# Shaping a minibinder against VapC

A phenylalanine sits on a helix near the end of the target chain, offering a broad, greasy ring to any partner. It belongs to the bacterial tRNA(fMet)-specific endonuclease VapC, shown here as what may be a single domain. All structures and outcomes below are computed, and none has been measured.

Target sequence: MILCDTNIFIEQYKGNLIIVDELKQIEAKNIAVSSITSAELYFGARNKVELLLIQRHLASLTQIPLNESISRLFCS

Starting minibinder, 85 residues: MSKLSEEIFKQLSEQGVDASNLGDAKDKDYKGALMAYAFALASGAKILSLDSYEKSKSPNSRIFPFKVKIGDKIKNMRYWHYFRQ

That phenylalanine is the target's F74, and the binder's L4, M35, A38 and F39 gather around it. The binder's third strand pairs with the target's first, setting binder W80 and Y82 against the neighbouring target helices. Each candidate is compared with the baseline, the best design so far.

## 1. Positions 41 and 79

What do L41Y and Y79Q do to the starting design? The predicted effect is neutral, and the baseline stays. Binder L41 had made a backbone hydrogen bond to target N67, while Y79 lay against target L3 and D5. The candidate cannot be placed reliably, so the tie is weak evidence that either substitution is tolerated.

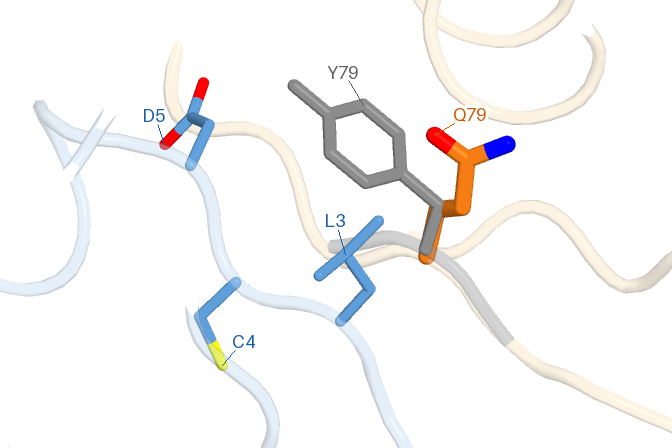
Y79Q beside target L3, C4 and D5, with the old side chain gray, the new one orange and the target's residues blue. Dashes in these pictures mark polar contacts in a single prediction; the text follows the consensus of the predictions, so the two can differ.

## 2. Positions 39 and 78

How about F39R with R78E? Here the predicted effect is negative. Binder F39 had touched target L3, S34 and F74, and R78 had paired its backbone with target M1 and L3. The new arrangement is uncertain, though a charge in that largely greasy patch could be costly.

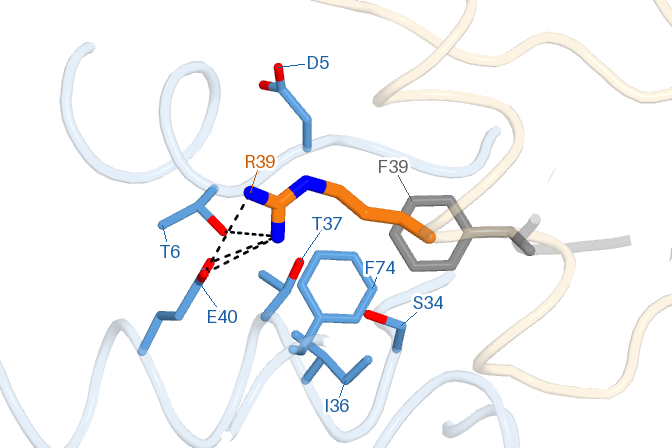
F39R among target residues including D5, S34, E40 and F74.

## 3. Positions 43, 58 and 75

Do S43A, S58D and K75Q change anything? Their predicted effect is positive, and all three enter the baseline. Binder S58 only grazed the target, whereas D58 hydrogen-bonds to target N16 and rests on I18 and I19. Binder A43 remains marginal and Q75 has no lasting contact. Aspartate's longer reach is a plausible cause, though it is not tested alone.

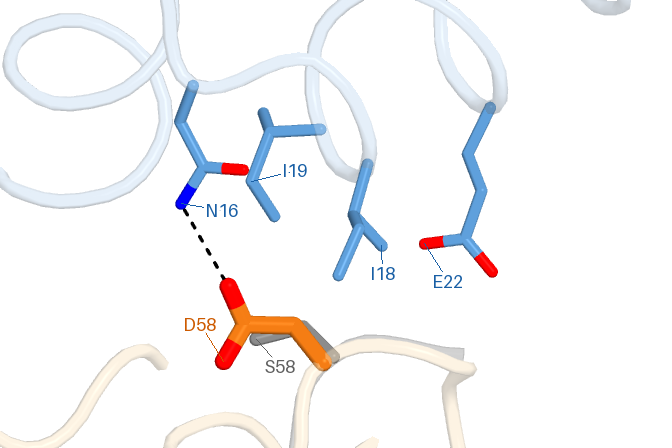
S58D with target N16, I18, I19 and E22.

## 4. Positions 39 and 84

What follows from F39I and R84D? The predicted effect is negligible, so neither is kept. Binder I39 holds target L3 and F74 but gives up S34 and L66. Binder D84 hydrogen-bonds to target N7 and removes a positive charge near target K14. Loss and gain may cancel.

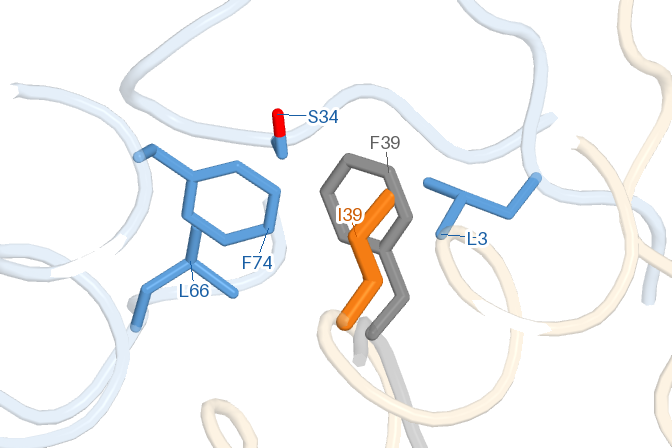
F39I facing target L3, S34, L66 and F74.

## 5. Positions 57, 79 and 82

Where do K57P, Y79H and Y82L lead? To a negative predicted effect, with no dependable placement. Binder K57 had made a backbone hydrogen bond to target E22, Y79 had covered target L3 and D5, and Y82 had lain across target N7, I8 and E11. Proline constrains the loop and both tyrosines give way to smaller residues, so any of them could be responsible.

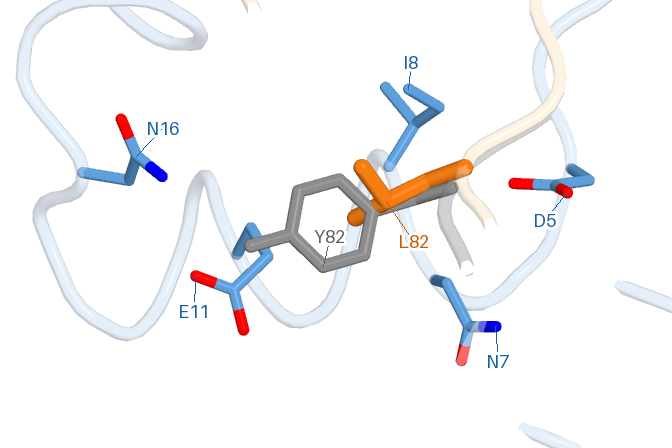
Y82L near target D5, N7, I8, E11 and N16.

## 6. Positions 63, 78 and 84

And I63T, R78K and R84N? The predicted effect is neutral, leaving the baseline alone. Binder K78 keeps arginine's backbone bonds to target M1 and L3 and its contact with I2, as suits a similarly long, positive side chain. Binder T63 still just brushes target I2, and N84 hydrogen-bonds to target N7.

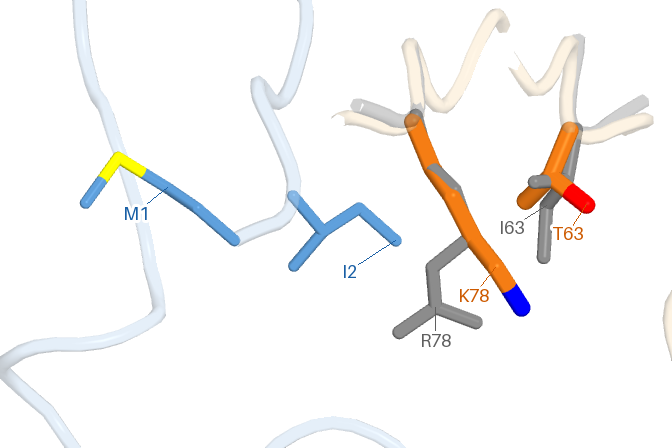
R78K and I63T alongside target M1 and I2.

## 7. Positions 6, 36 and 39

What happens with E6K, A36G and F39I? The predicted effect is strongly positive, and all three are carried forward. Binder I39 meets target L3, S34 and F74 while releasing L66. Binder G36 skims target L3, and K6 has no stable contact. Smaller side chains may let the helix settle better, but F39I was also in a neutral candidate, and the contacts do not explain so large a gain.

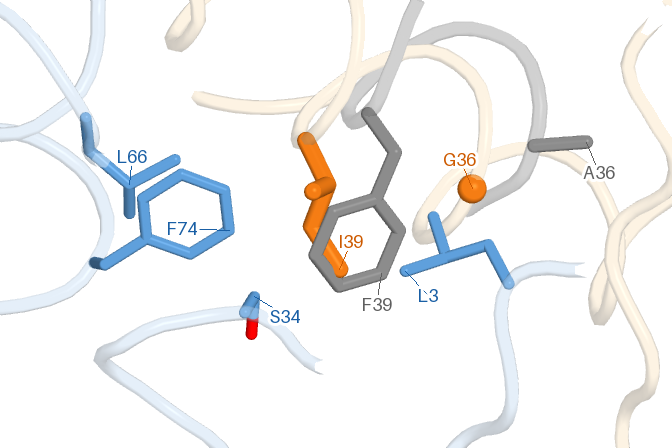
F39I and A36G opposite target L3, S34, L66 and F74.

## 8. Positions 8 and 25

How do the binder substitutions I8V and A25L fare? Their predicted effect is positive, and both join the baseline. Binder V8 only glances off target I70, and L25 has no persistent contact. Elsewhere, binder A42 gains a backbone bond with target E68 and shifts from I70 to S71, suggesting an indirect adjustment of the fit.

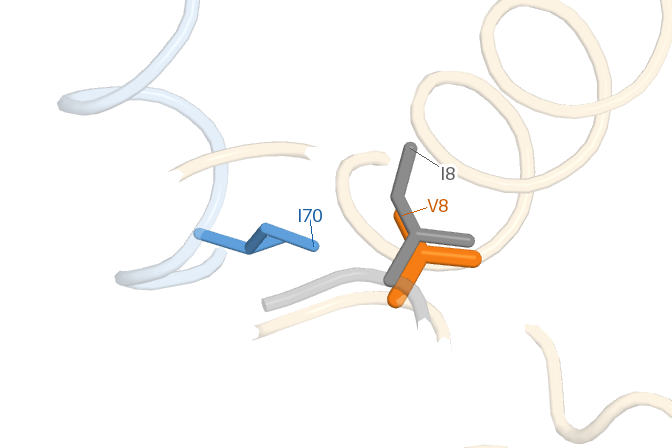
Binder I8V next to target I70.

## 9. Positions 3, 8 and 80

What about K3Y, V8Y and W80V? A large negative effect is predicted, and the binder's position becomes uncertain. Binder K3 and V8 had been peripheral, but W80 had nestled among target I2, C4, I8, I19, E22 and L23. Valine could hardly fill that mostly hydrophobic pocket, although the new tyrosines may also do harm.

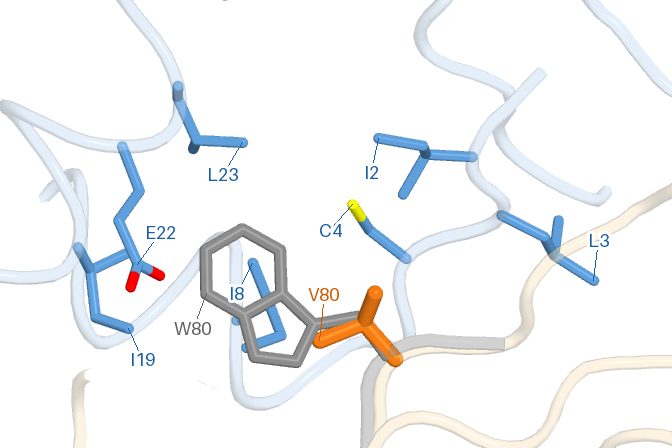
W80V amid target I2, L3, C4, I8, I19, E22 and L23.

## 10. Positions 42, 56 and 78

What comes of A42L, S56T and R78M? The predicted effect is negative. Binder L42 reaches target I70 and F74 but loses alanine's contact with L66 and backbone bond with E68. Binder M78 preserves the strand pairing, while T56 drifts off target E22. Leucine may be too bulky for so close an approach.

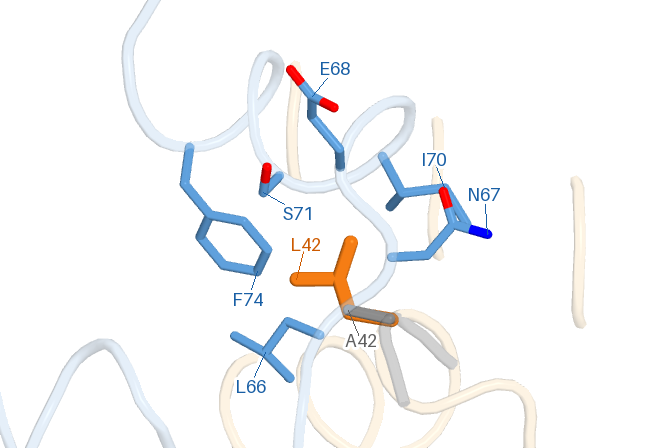
A42L against target L66, N67, E68, I70, S71 and F74.

## 11. Positions 38 and 82

How does the design respond to A38L and Y82K? With a strongly negative predicted effect. Binder K82 retains the tyrosine's contacts with target N7, I8 and E11. Binder L38, however, only grazes target F74, where alanine sat snugly, and binder L4 loses target I70, L73 and F74. The larger residue may wedge the helices apart, though losing the ring at 82 could matter too.

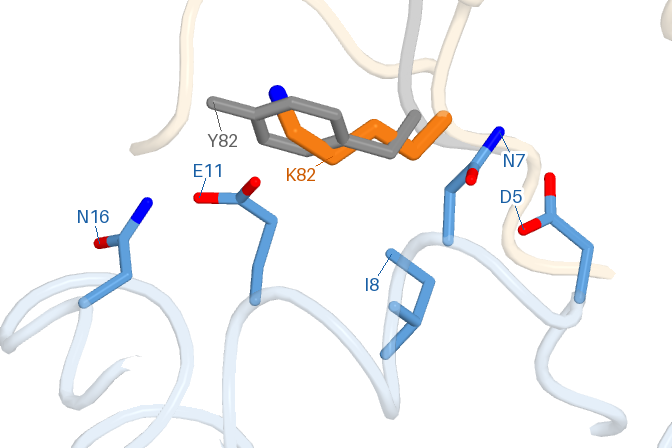
Y82K with target D5, N7, I8, E11 and N16.

## 12. Positions 56 and 84

What do S56A and R84D bring? The predicted effect is positive, and both pass into the baseline. Binder D84 turns a faint contact with target N7 into a hydrogen bond, A56 leaves target E22, and binder Y82 regains target I19. Aspartate suits an asparagine's amide, but R84D also appeared in a neutral candidate, so any benefit may depend on context.

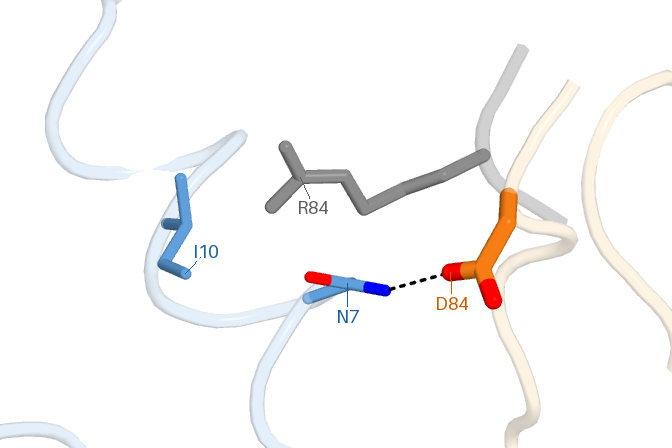
R84D near target N7 and I10.

## 13. Positions 38, 76 and 78

And if the substitutions are A38Y, N76M and R78V? The predicted effect is sharply negative, and no trustworthy complex emerges. Binder A38 had sat against target F74, N76 had brushed target M1, and R78 had paired with the target's first strand. Crowding at 38 would fit the leucine result, but the other substitutions cannot be cleared.

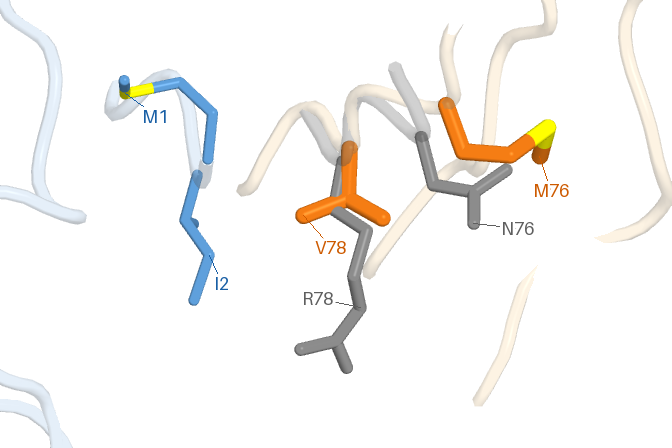
R78V and N76M by target M1 and I2.

## 14. Positions 4, 75 and 76

What is the result of L4E, Q75N and N76T? It is a large negative predicted effect. Binder L4 had covered target I70, L73 and F74, and glutamate holds none of them. Binder E7 and A38 also let go of that helix, while N75 and T76 lose faint contacts with target M1. A charge probably suits this oily face poorly.

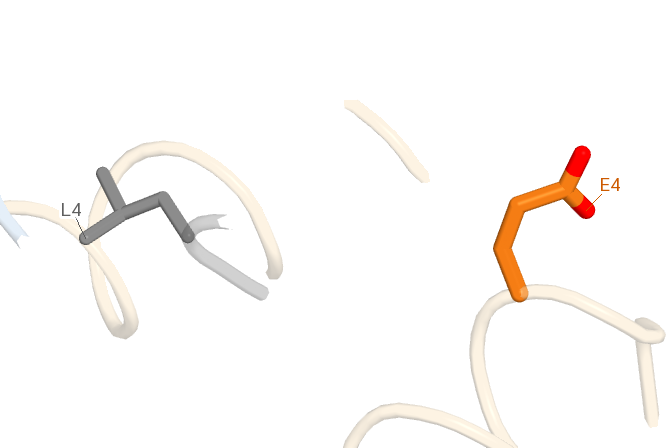
L4E, with the old binder laid onto the new pose and no target residue close enough to draw.

## 15. Positions 42 and 77

How do A42D and M77V compare with the baseline? Their predicted effect is negative. Binder D42 adds hydrogen bonds around target N67, S69, I70 and S71, yet loses F74 and the backbone bond with E68. Binder V77 loosens the hold on target M1. New hydrogen bonds may not repay the cost of stripping water from a charge.

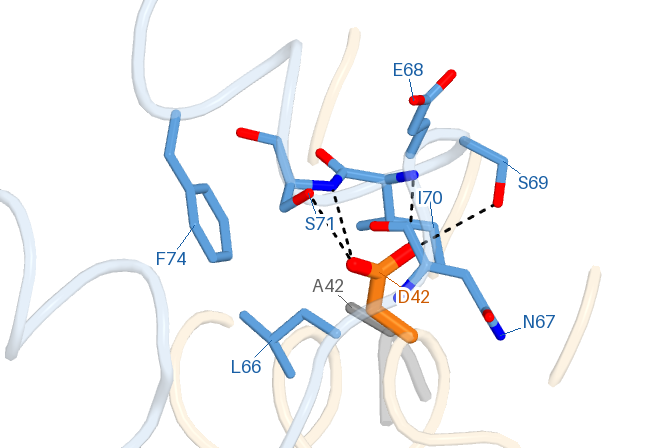
A42D beside the target stretch from L66 to S71, plus F74.

## 16. Positions 42, 43 and 82

What of A42E, A43S and Y82F? The predicted effect is heavily negative. Binder E42 hydrogen-bonds to target S69 and I70 but forfeits the E68 backbone bond, and binder L4 slips off target I70 and F74. Binder S43 stays marginal. Binder F82 keeps its packing but, lacking a hydroxyl, loses the hydrogen bond to target E11. Both regions may contribute.

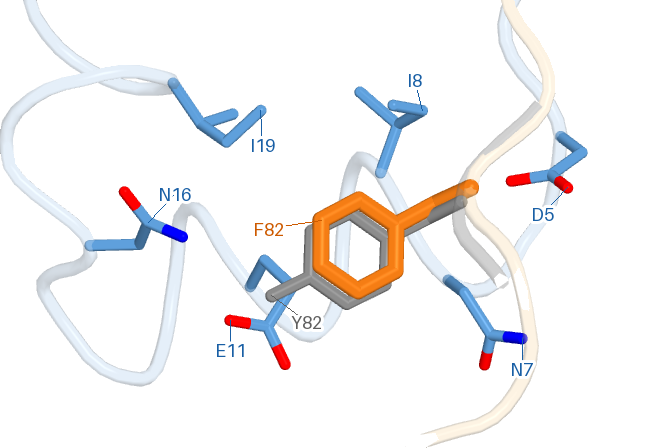
Y82F among target D5, N7, I8, E11, N16 and I19.

## 17. Positions 3, 7 and 61

Where do K3V, E7Y and S61H leave the design? The predicted effect is negative, and large. Binder V3 and Y7 keep their predecessors' partners on the target helix, and H61 reaches target I19. Yet binder L4 and L41 lose target I70, and binder A42 loses its bond with target E68. Added bulk may shift the binder, though the contacts identify no single cause.

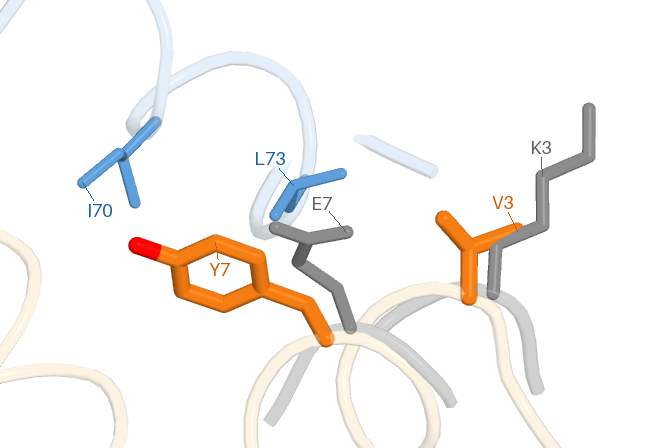
E7Y and K3V facing target I70 and L73.

## 18. Positions 4, 41 and 42

What do L4F, L41R and A42E produce? The prediction is a strongly negative effect. Binder F4 and R41 lose the leucines' grip on the target helix, and E42 keeps only a backbone bond with target N67. Binder E7 and A38 detach too. With phenylalanine faring poorly here, as glutamate did, position 4 may need the right shape as well as greasiness.

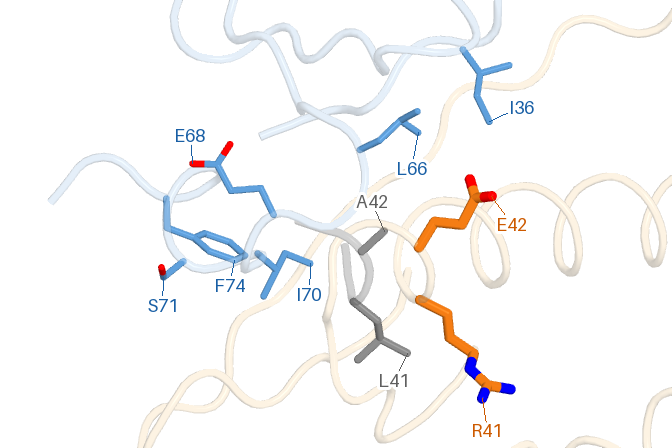
A42E and L41R near target I36, L66, E68, I70, S71 and F74.

## The resulting design

The best design is candidate 12, which carries E6K, I8V, A25L, A36G, F39I, S43A, S56A, S58D, K75Q and R84D. Its predicted effect relative to the start is strongly positive, and its interface is modelled with confidence.

Final sequence: MSKLSKEVFKQLSEQGVDASNLGDLKDKDYKGALMGYAIALAAGAKILSLDSYEKAKDPNSRIFPFKVKIGDKIQNMRYWHYFDQ

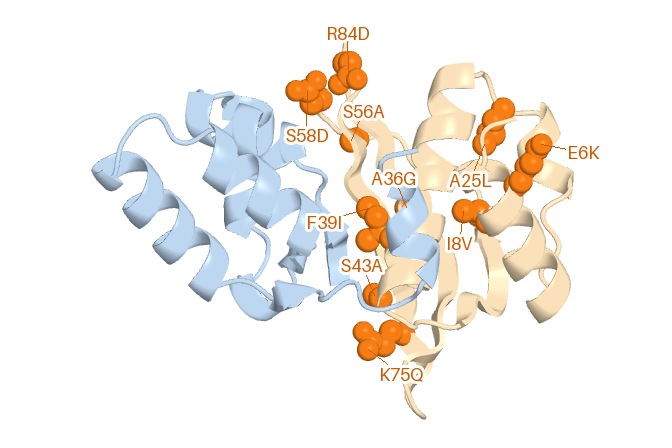
The whole final complex, with the target pale blue, the binder pale orange and side chains that differ from the start as orange spheres.

## What does this target want?

Around target I70, L73 and F74, the predictions favor a close hydrophobic fit: leucine at binder position 4, isoleucine at 39, and alanine at 38 and 42. Every candidate that enlarges either alanine or replaces L4 has a negative predicted effect, so bulk and charge are best avoided there.

Along the target's first strand, they favor backbone pairing through binder positions 78 and 80, with arginine or lysine at 78. Binder W80 fills the neighbouring pocket and Y82 offers both a ring and a hydrogen bond to target E11, and both are best left in place.

At the rim, they favor polar partners: binder D58 for target N16, D84 for target N7, and K57 in a salt bridge with target E22. Because substitutions always come in groups, these preferences remain inferences about predicted binding.